The target is a DNA methyltransferase, possibly a single domain of it: MPQDPSHRPVPKRLRQFAKNMRHEPTDAEAAMWRLLRDRRLSSYKFRRQVPFKNYVLDFVCFDKRLVIEIDGSQHAGSQRDAVREAALFAEGFSVARYWNNDVLQQSVSVLEDILAKLAGR

The starting antibody Fv, numbered sequentially along each chain, is: VH: QVQLVQSGAEVKKPGSSVKVSCKASGGTLLGYYVHWVRQAPGQGLEWIGRISPSSGLINYNQKFKGRATITADKSTSTAYMELSSLRSEDTAVYYCARGDYINDYLFFYWGQGTLVTVSS VL: QIQLTQSPSSLSASVGDRVTITCSASSSVKAVYWYQQKPGKAPKAWIYYTSILQSGVPSRFSGSGSGTDYTLTISSLQPEDFATYYCQQFSDKLWTFGGGTKVEIK

Computed backbone of the complex, before any changes:
Amino acid sequence: MPQDPSHRPVPKRLRQFAKNMRHEPTDAEAAMWRLLRDRRLSSYKFRRQVPFKNYVLDFVCFDKRLVIEIDGSQHAGSQRDAVREAALFAEGFSVARYWNNDVLQQSVSVLEDILAKLAGR
Amino acid sequence: QVQLVQSGAEVKKPGSSVKVSCKASGGTLLGYYVHWVRQAPGQGLEWIGRISPSSGLINYNQKFKGRATITADKSTSTAYMELSSLRSEDTAVYYCARGDYINDYLFFYWGQGTLVTVSS
Amino acid sequence: QIQLTQSPSSLSASVGDRVTITCSASSSVKAVYWYQQKPGKAPKAWIYYTSILQSGVPSRFSGSGSGTDYTLTISSLQPEDFATYYCQQFSDKLWTFGGGTKVEIK
């Protein structure tokens, strides 16, 4: 749970639940990961398909508390999106959302937006 | 705290165009979308479109595609909305809005509004 | 595209009354957002993600709902709550608003 990289470990049952919820990435998710992986975006560390409570987050930079979500993802969040957003807010996270086709067709512009959000943090 | 200051009221004839400005002070537009929303007298709110000033990503409500042009100038922290081929039905208060650091889809900061009156 | 229908379109109530405003979506949405607008002023963000109060919003306000049916409730109406309330949703690259509910104090 909830506060920084040193926070308490995720319980074993929840880790297994999060693993079971993970899916094959969509084309847009794969494209975003190619842009973010291995510190490619100005050395910021992103992780993908990150377990968070009962949810799986698309991409997360923990150092800047930024979650990136792709709208129209086949892994769309639970019907409890309001509860998830409140939990993210309580942990100090912000969320940036991008359309599937913007990620696929306007990737440089998407990266510029992500950099601007990271720099404002 | 960011403040959004819009250009003044305008009176226009049908068939002409109007360009409304929205300048940020005390904060930044970079990393955020600027949205344009209008409200006809005595009516509700209608979304026109949005722009990311940092990247130039733009989305329009399809109702306004072809008539609305949204632009931004990073260096002056100013966004613009131009509406062409004006009709009397375009008479409204036009607002710009920006999100906060948590949610770009929430219209948290609003300009004071710009009344555009279209009359013969 | 999704349409939001608010009801009632207007209401009159006394100070201290419990007021409930509904926002119905034509198909399921993930969340709604609420704005308060006073005459001659720009709207203010009021409730986000259906139920989370914006900073400075009094605790007498609450939001709830899921799927197609959402509500804003004022548990004990105060004179400063006179305003029009709008719900809003976002889907398919389109922000849409409900028609508004005007709350008048008797």

All structures and outcomes here come from computation, and none has been measured.

Round 1 makes the edit heavy S55->I in CDR-H2. The serine rests against target S109 and shares a backbone hydrogen bond with it. The variant scores below the starting design, which remains the baseline. No reliable pose emerges for it, so the new contacts are uncertain. A bulky, branched side chain may fit poorly where a small polar one sits close to a target helix.

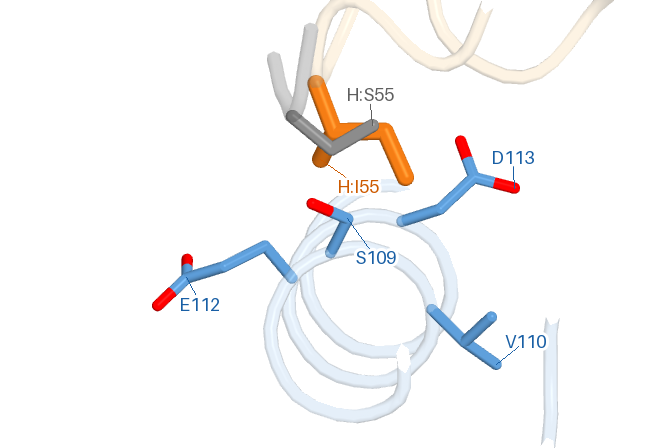
Heavy S55->I beside target S109, V110, E112 and D113, with the old side chain gray, the new one orange and target residues blue. These views use one predicted model apiece and draw its polar contacts as dashes; the text counts only contacts that most of the models share.

Round 2 tests heavy I102->F in CDR-H3. The isoleucine lies against target F89, and its backbone hydrogen-bonds to that of target V95. This design scores above the baseline and takes its place. The phenylalanine keeps the F89 contact and also reaches target G92, F93 and S94, although the V95 bond is not seen in this model. A broad aromatic ring probably covers more of this patch, where a helix leads through a loop into a strand.

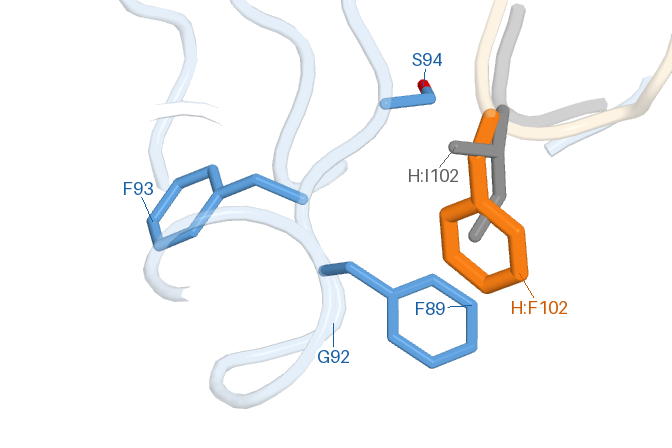
Heavy I102->F with target F89, G92, F93 and S94.

Round 3 changes a framework residue with light Y48->N. The tyrosine only grazes target F89. The result falls far below the baseline, and the tyrosine stays. The variant cannot be placed on the target with confidence, and so slight a contact does not explain so large a drop. The ring may support the neighboring binding loops, a job that a list of target contacts would miss.

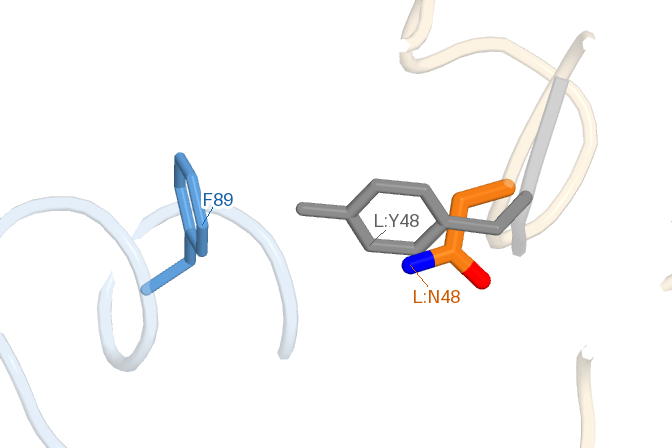
Light Y48->N near target F89, with the variant laid onto the earlier design's pose.

Round 4 introduces light F90->E in CDR-L3, where the phenylalanine presses against target W99. The variant scores about level with the baseline and is not carried forward. The glutamate lies near target D71, another negative charge, and light K93 loses its hydrogen bond to target N101. Both changes look unfavorable, so the contacts do not explain the tie. Perhaps glutamate is long enough to fill part of the space the ring leaves.

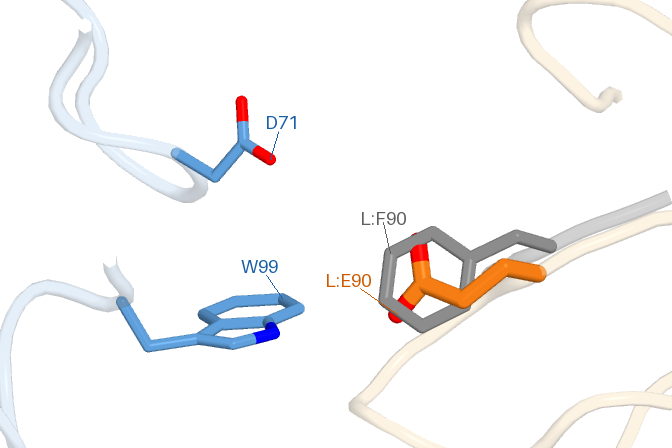
Light F90->E with target D71 and W99.

Round 5 turns to CDR-L1 with light K30->S. The lysine makes only glancing contact with target G77 and S78. Serine scores above it, and the edit joins the baseline. The new side chain settles against target D81. Lysine might seem the natural partner for an aspartate, but a short polar residue may fit this loop more easily than a long one that is costly to hold still.

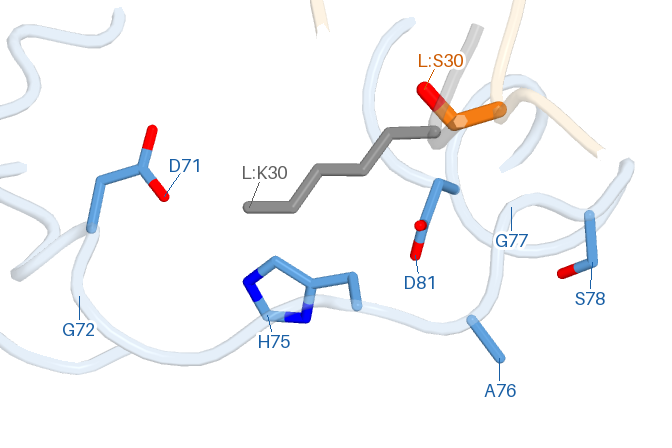
Light K30->S among target residues including G77, S78 and D81.

Round 6 tries heavy R50->W in CDR-H2, where the arginine brushes target W99. The design comes in below the baseline, so arginine is retained. The tryptophan finds no lasting contact with the target. Heavy N59 also leaves target W99, heavy Y105 loses its hydrogen bond to target D71, and the backbone bond of heavy G31 moves from target K117 to R121. The rigid ring seems to shift its neighbors without adding anything of its own.

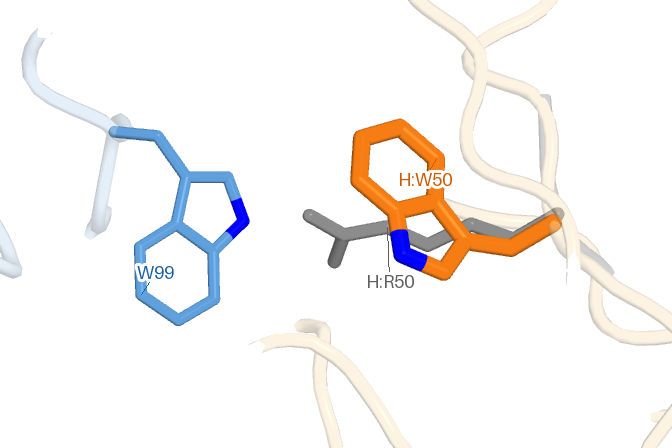
Heavy R50->W next to target W99.

Round 7 reverses a charge in CDR-L3 with light K93->E. In the baseline, the lysine lies along target W99. The reversal scores below the baseline and is set aside. Glutamate touches W99 too, so the contacts leave the difference unexplained. One possibility is electrostatic: an electron-rich tryptophan ring, in a region that also holds target D71 and D102, should suit a positive neighbor better than a negative one.

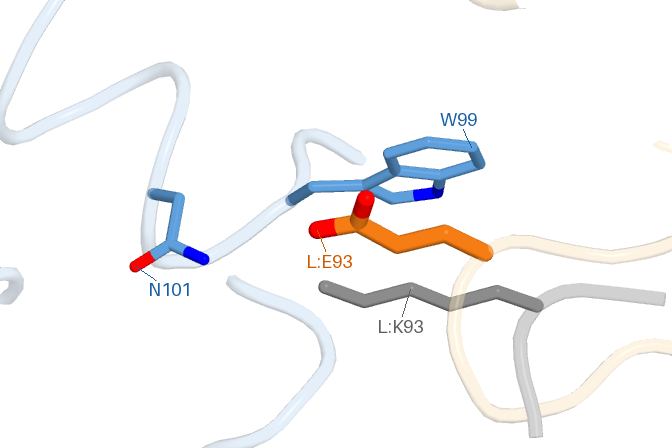
Light K93->E with target W99 and N101.

Round 8 examines heavy F102->L. In the current baseline, the phenylalanine contacts target F89, G92 and S94 and makes the backbone hydrogen bond with target V95. Leucine scores far below it and is not kept. Of those partners only F89 remains. Heavy Y101 also loses its backbone bond to target R121, while heavy Y105 gains a contact with target R80. Leucine is hydrophobic but apparently lacks the reach and flat shape that hold this part of CDR-H3 against the strand.

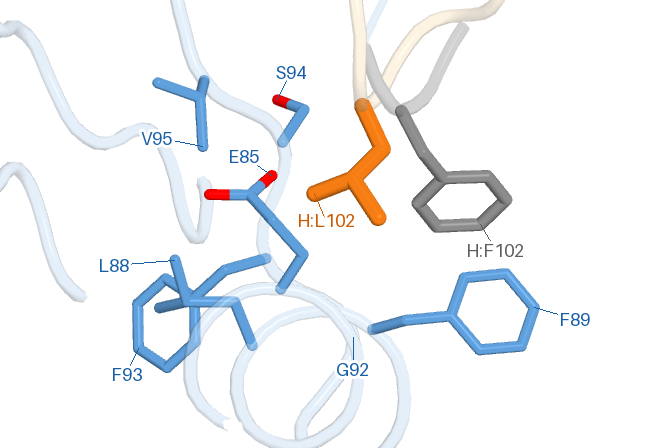
Heavy F102->L with target residues including F89, G92, S94 and V95.

Round 9 makes heavy F102->M, replacing the same ring that lies on target F89, G92 and S94. This variant scores below the baseline, and phenylalanine stays. Methionine contacts target F89, F93 and S94 and preserves the V95 backbone bond, but heavy Y101 again loses its bond to target R121. Its length may explain why it gives up less than leucine. Taken together, isoleucine, leucine and methionine suggest that this patch prefers an aromatic surface to an aliphatic one.

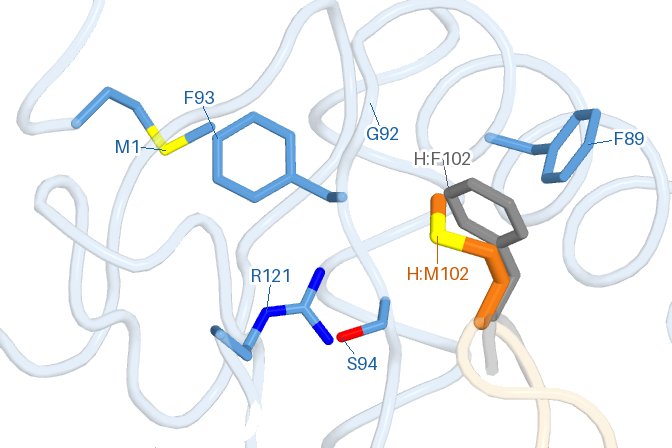
Heavy F102->M with target residues including F89, F93, S94 and R121.

Round 10 applies light F90->A, removing the ring that meets target W99. The design lands far below the baseline, and the edit is dropped. Alanine makes no consistent target contact, and heavy F102 loses its backbone bond with target V95. Since glutamate is tolerated here, the position probably needs bulk more than aromaticity. A lone methyl group may leave a gap that unsettles CDR-H3.

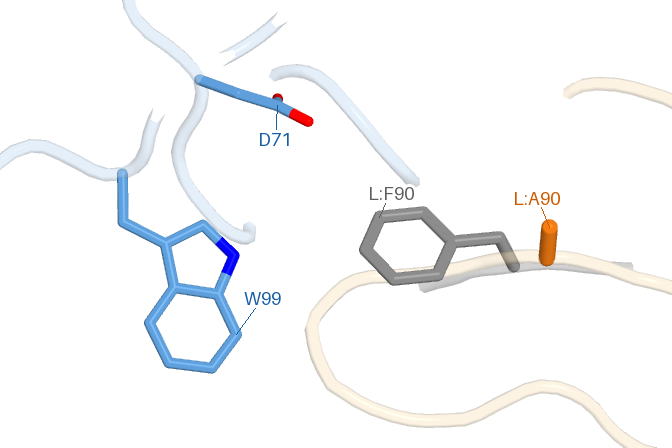
Light F90->A beside target D71 and W99.

Round 11 tests light D92->V in CDR-L3. The aspartate just reaches target Q74. With valine the design scores below the baseline, which is left unchanged. The new side chain only skims target G72 and W99, and such faint contacts offer no clear explanation. Aspartate may help shape the loop, or simply suit a partly exposed position better than a hydrophobic residue does.

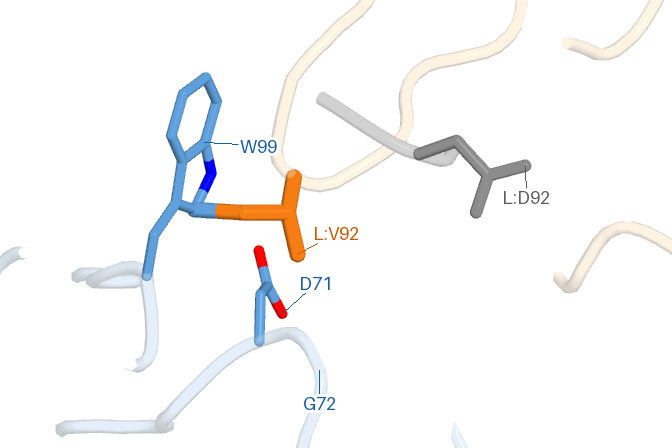
Light D92->V near target D71, G72 and W99, with the old binder laid onto the new pose.

Round 12 brings in heavy S55->K. The serine now nestles against target S109, E112 and D113, still with its backbone bond to S109. Lysine puts the design far below the baseline, so serine remains. The pose is too uncertain to show new contacts. The nearby acids might seem to invite a positive charge, but this result and the isoleucine of round 1 both suggest there is little room for a larger side chain.

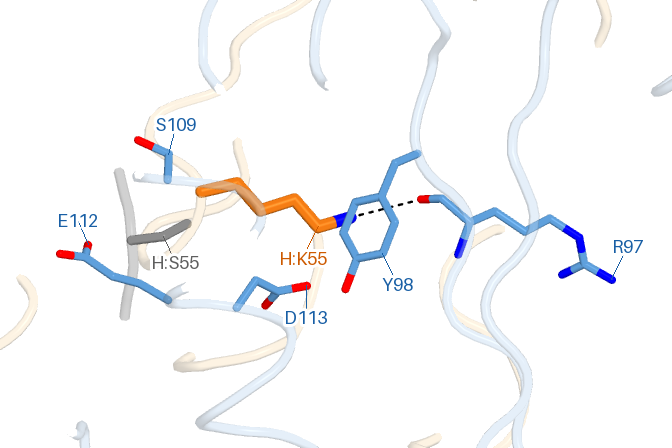
Heavy S55->K with target R97, Y98, S109, E112 and D113.

Round 13 makes the edit light A31->Y in CDR-L1, where the alanine has no persistent contact with the target. The variant scores above the baseline and replaces it. The tyrosine hydrogen-bonds to target R80 and lies across target D81, A82 and E85. Next door, light S30 now touches target R80 and bonds to its backbone. The ring likely bridges unused space at the start of a helix, with a hydroxyl that suits the polar surroundings.

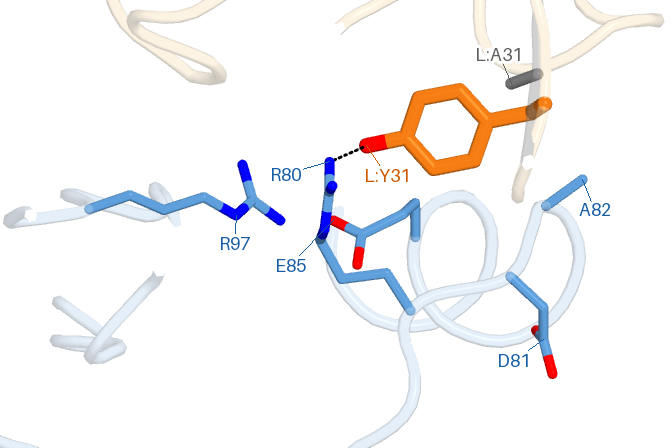
Light A31->Y with target R80, D81, A82, E85 and R97.

Round 14 shortens a CDR-L2 side chain with light I52->V. The isoleucine sits against target A86. The two designs score about the same, and the baseline keeps isoleucine. Valine hardly reaches A86, but light Y49 picks up a contact with that target residue, which may offset the loss.

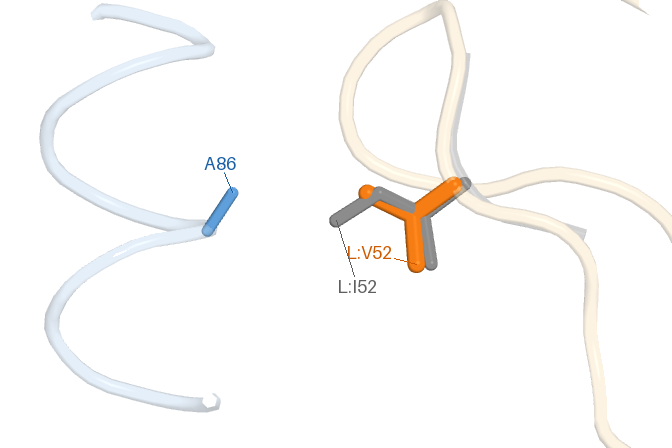
Light I52->V beside target A86.

The best design of the series is that of round 13, which carries heavy I102->F / light K30->S / light A31->Y. It scores far above the starting design, and its interface is predicted with confidence.

Its sequence is: VH: QVQLVQSGAEVKKPGSSVKVSCKASGGTLLGYYVHWVRQAPGQGLEWIGRISPSSGLINYNQKFKGRATITADKSTSTAYMELSSLRSEDTAVYYCARGDYFNDYLFFYWGQGTLVTVSS VL: QIQLTQSPSSLSASVGDRVTITCSASSSVSYVYWYQQKPGKAPKAWIYYTSILQSGVPSRFSGSGSGTDYTLTISSLQPEDFATYYCQQFSDKLWTFGGGTKVEIK

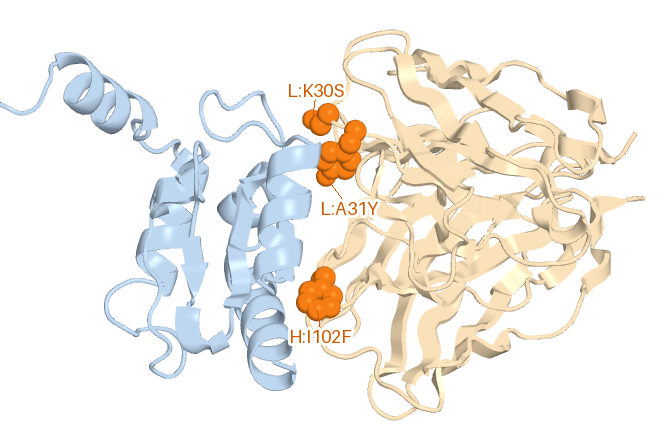
The whole final complex, with the target pale blue, the binder pale orange and the side chains that differ from the start as orange spheres.

Against this target, the predictions favor an aromatic ring at heavy 102, covering target F89 and S94 while the backbone pairs with target V95. At the target loop around R80 and D81, they favor a small polar residue at light 30 beside a tyrosine at light 31. Heavy 55 does best as a small serine, tucked against the target helix from S109 to D113. Around target W99, light 90 appears to need a sizable side chain, and light 93 prefers lysine to glutamate. Light 52 accepts either isoleucine or valine.

Other positions carry the modelled interface but are not varied here. Heavy L57 supplies hydrophobic packing, heavy S52 bonds to target D113, heavy Y105 bonds to target D71 and W99, and heavy N59 and light W95 also lie against that tryptophan.

The predictions disfavor larger residues at heavy 55, aliphatic ones at heavy 102, alanine at light 90 and a negative charge at light 93. They also favor keeping heavy R50, light Y48 and light D92 over the replacements tried: a residue that scarcely touches the target can still matter to predicted binding.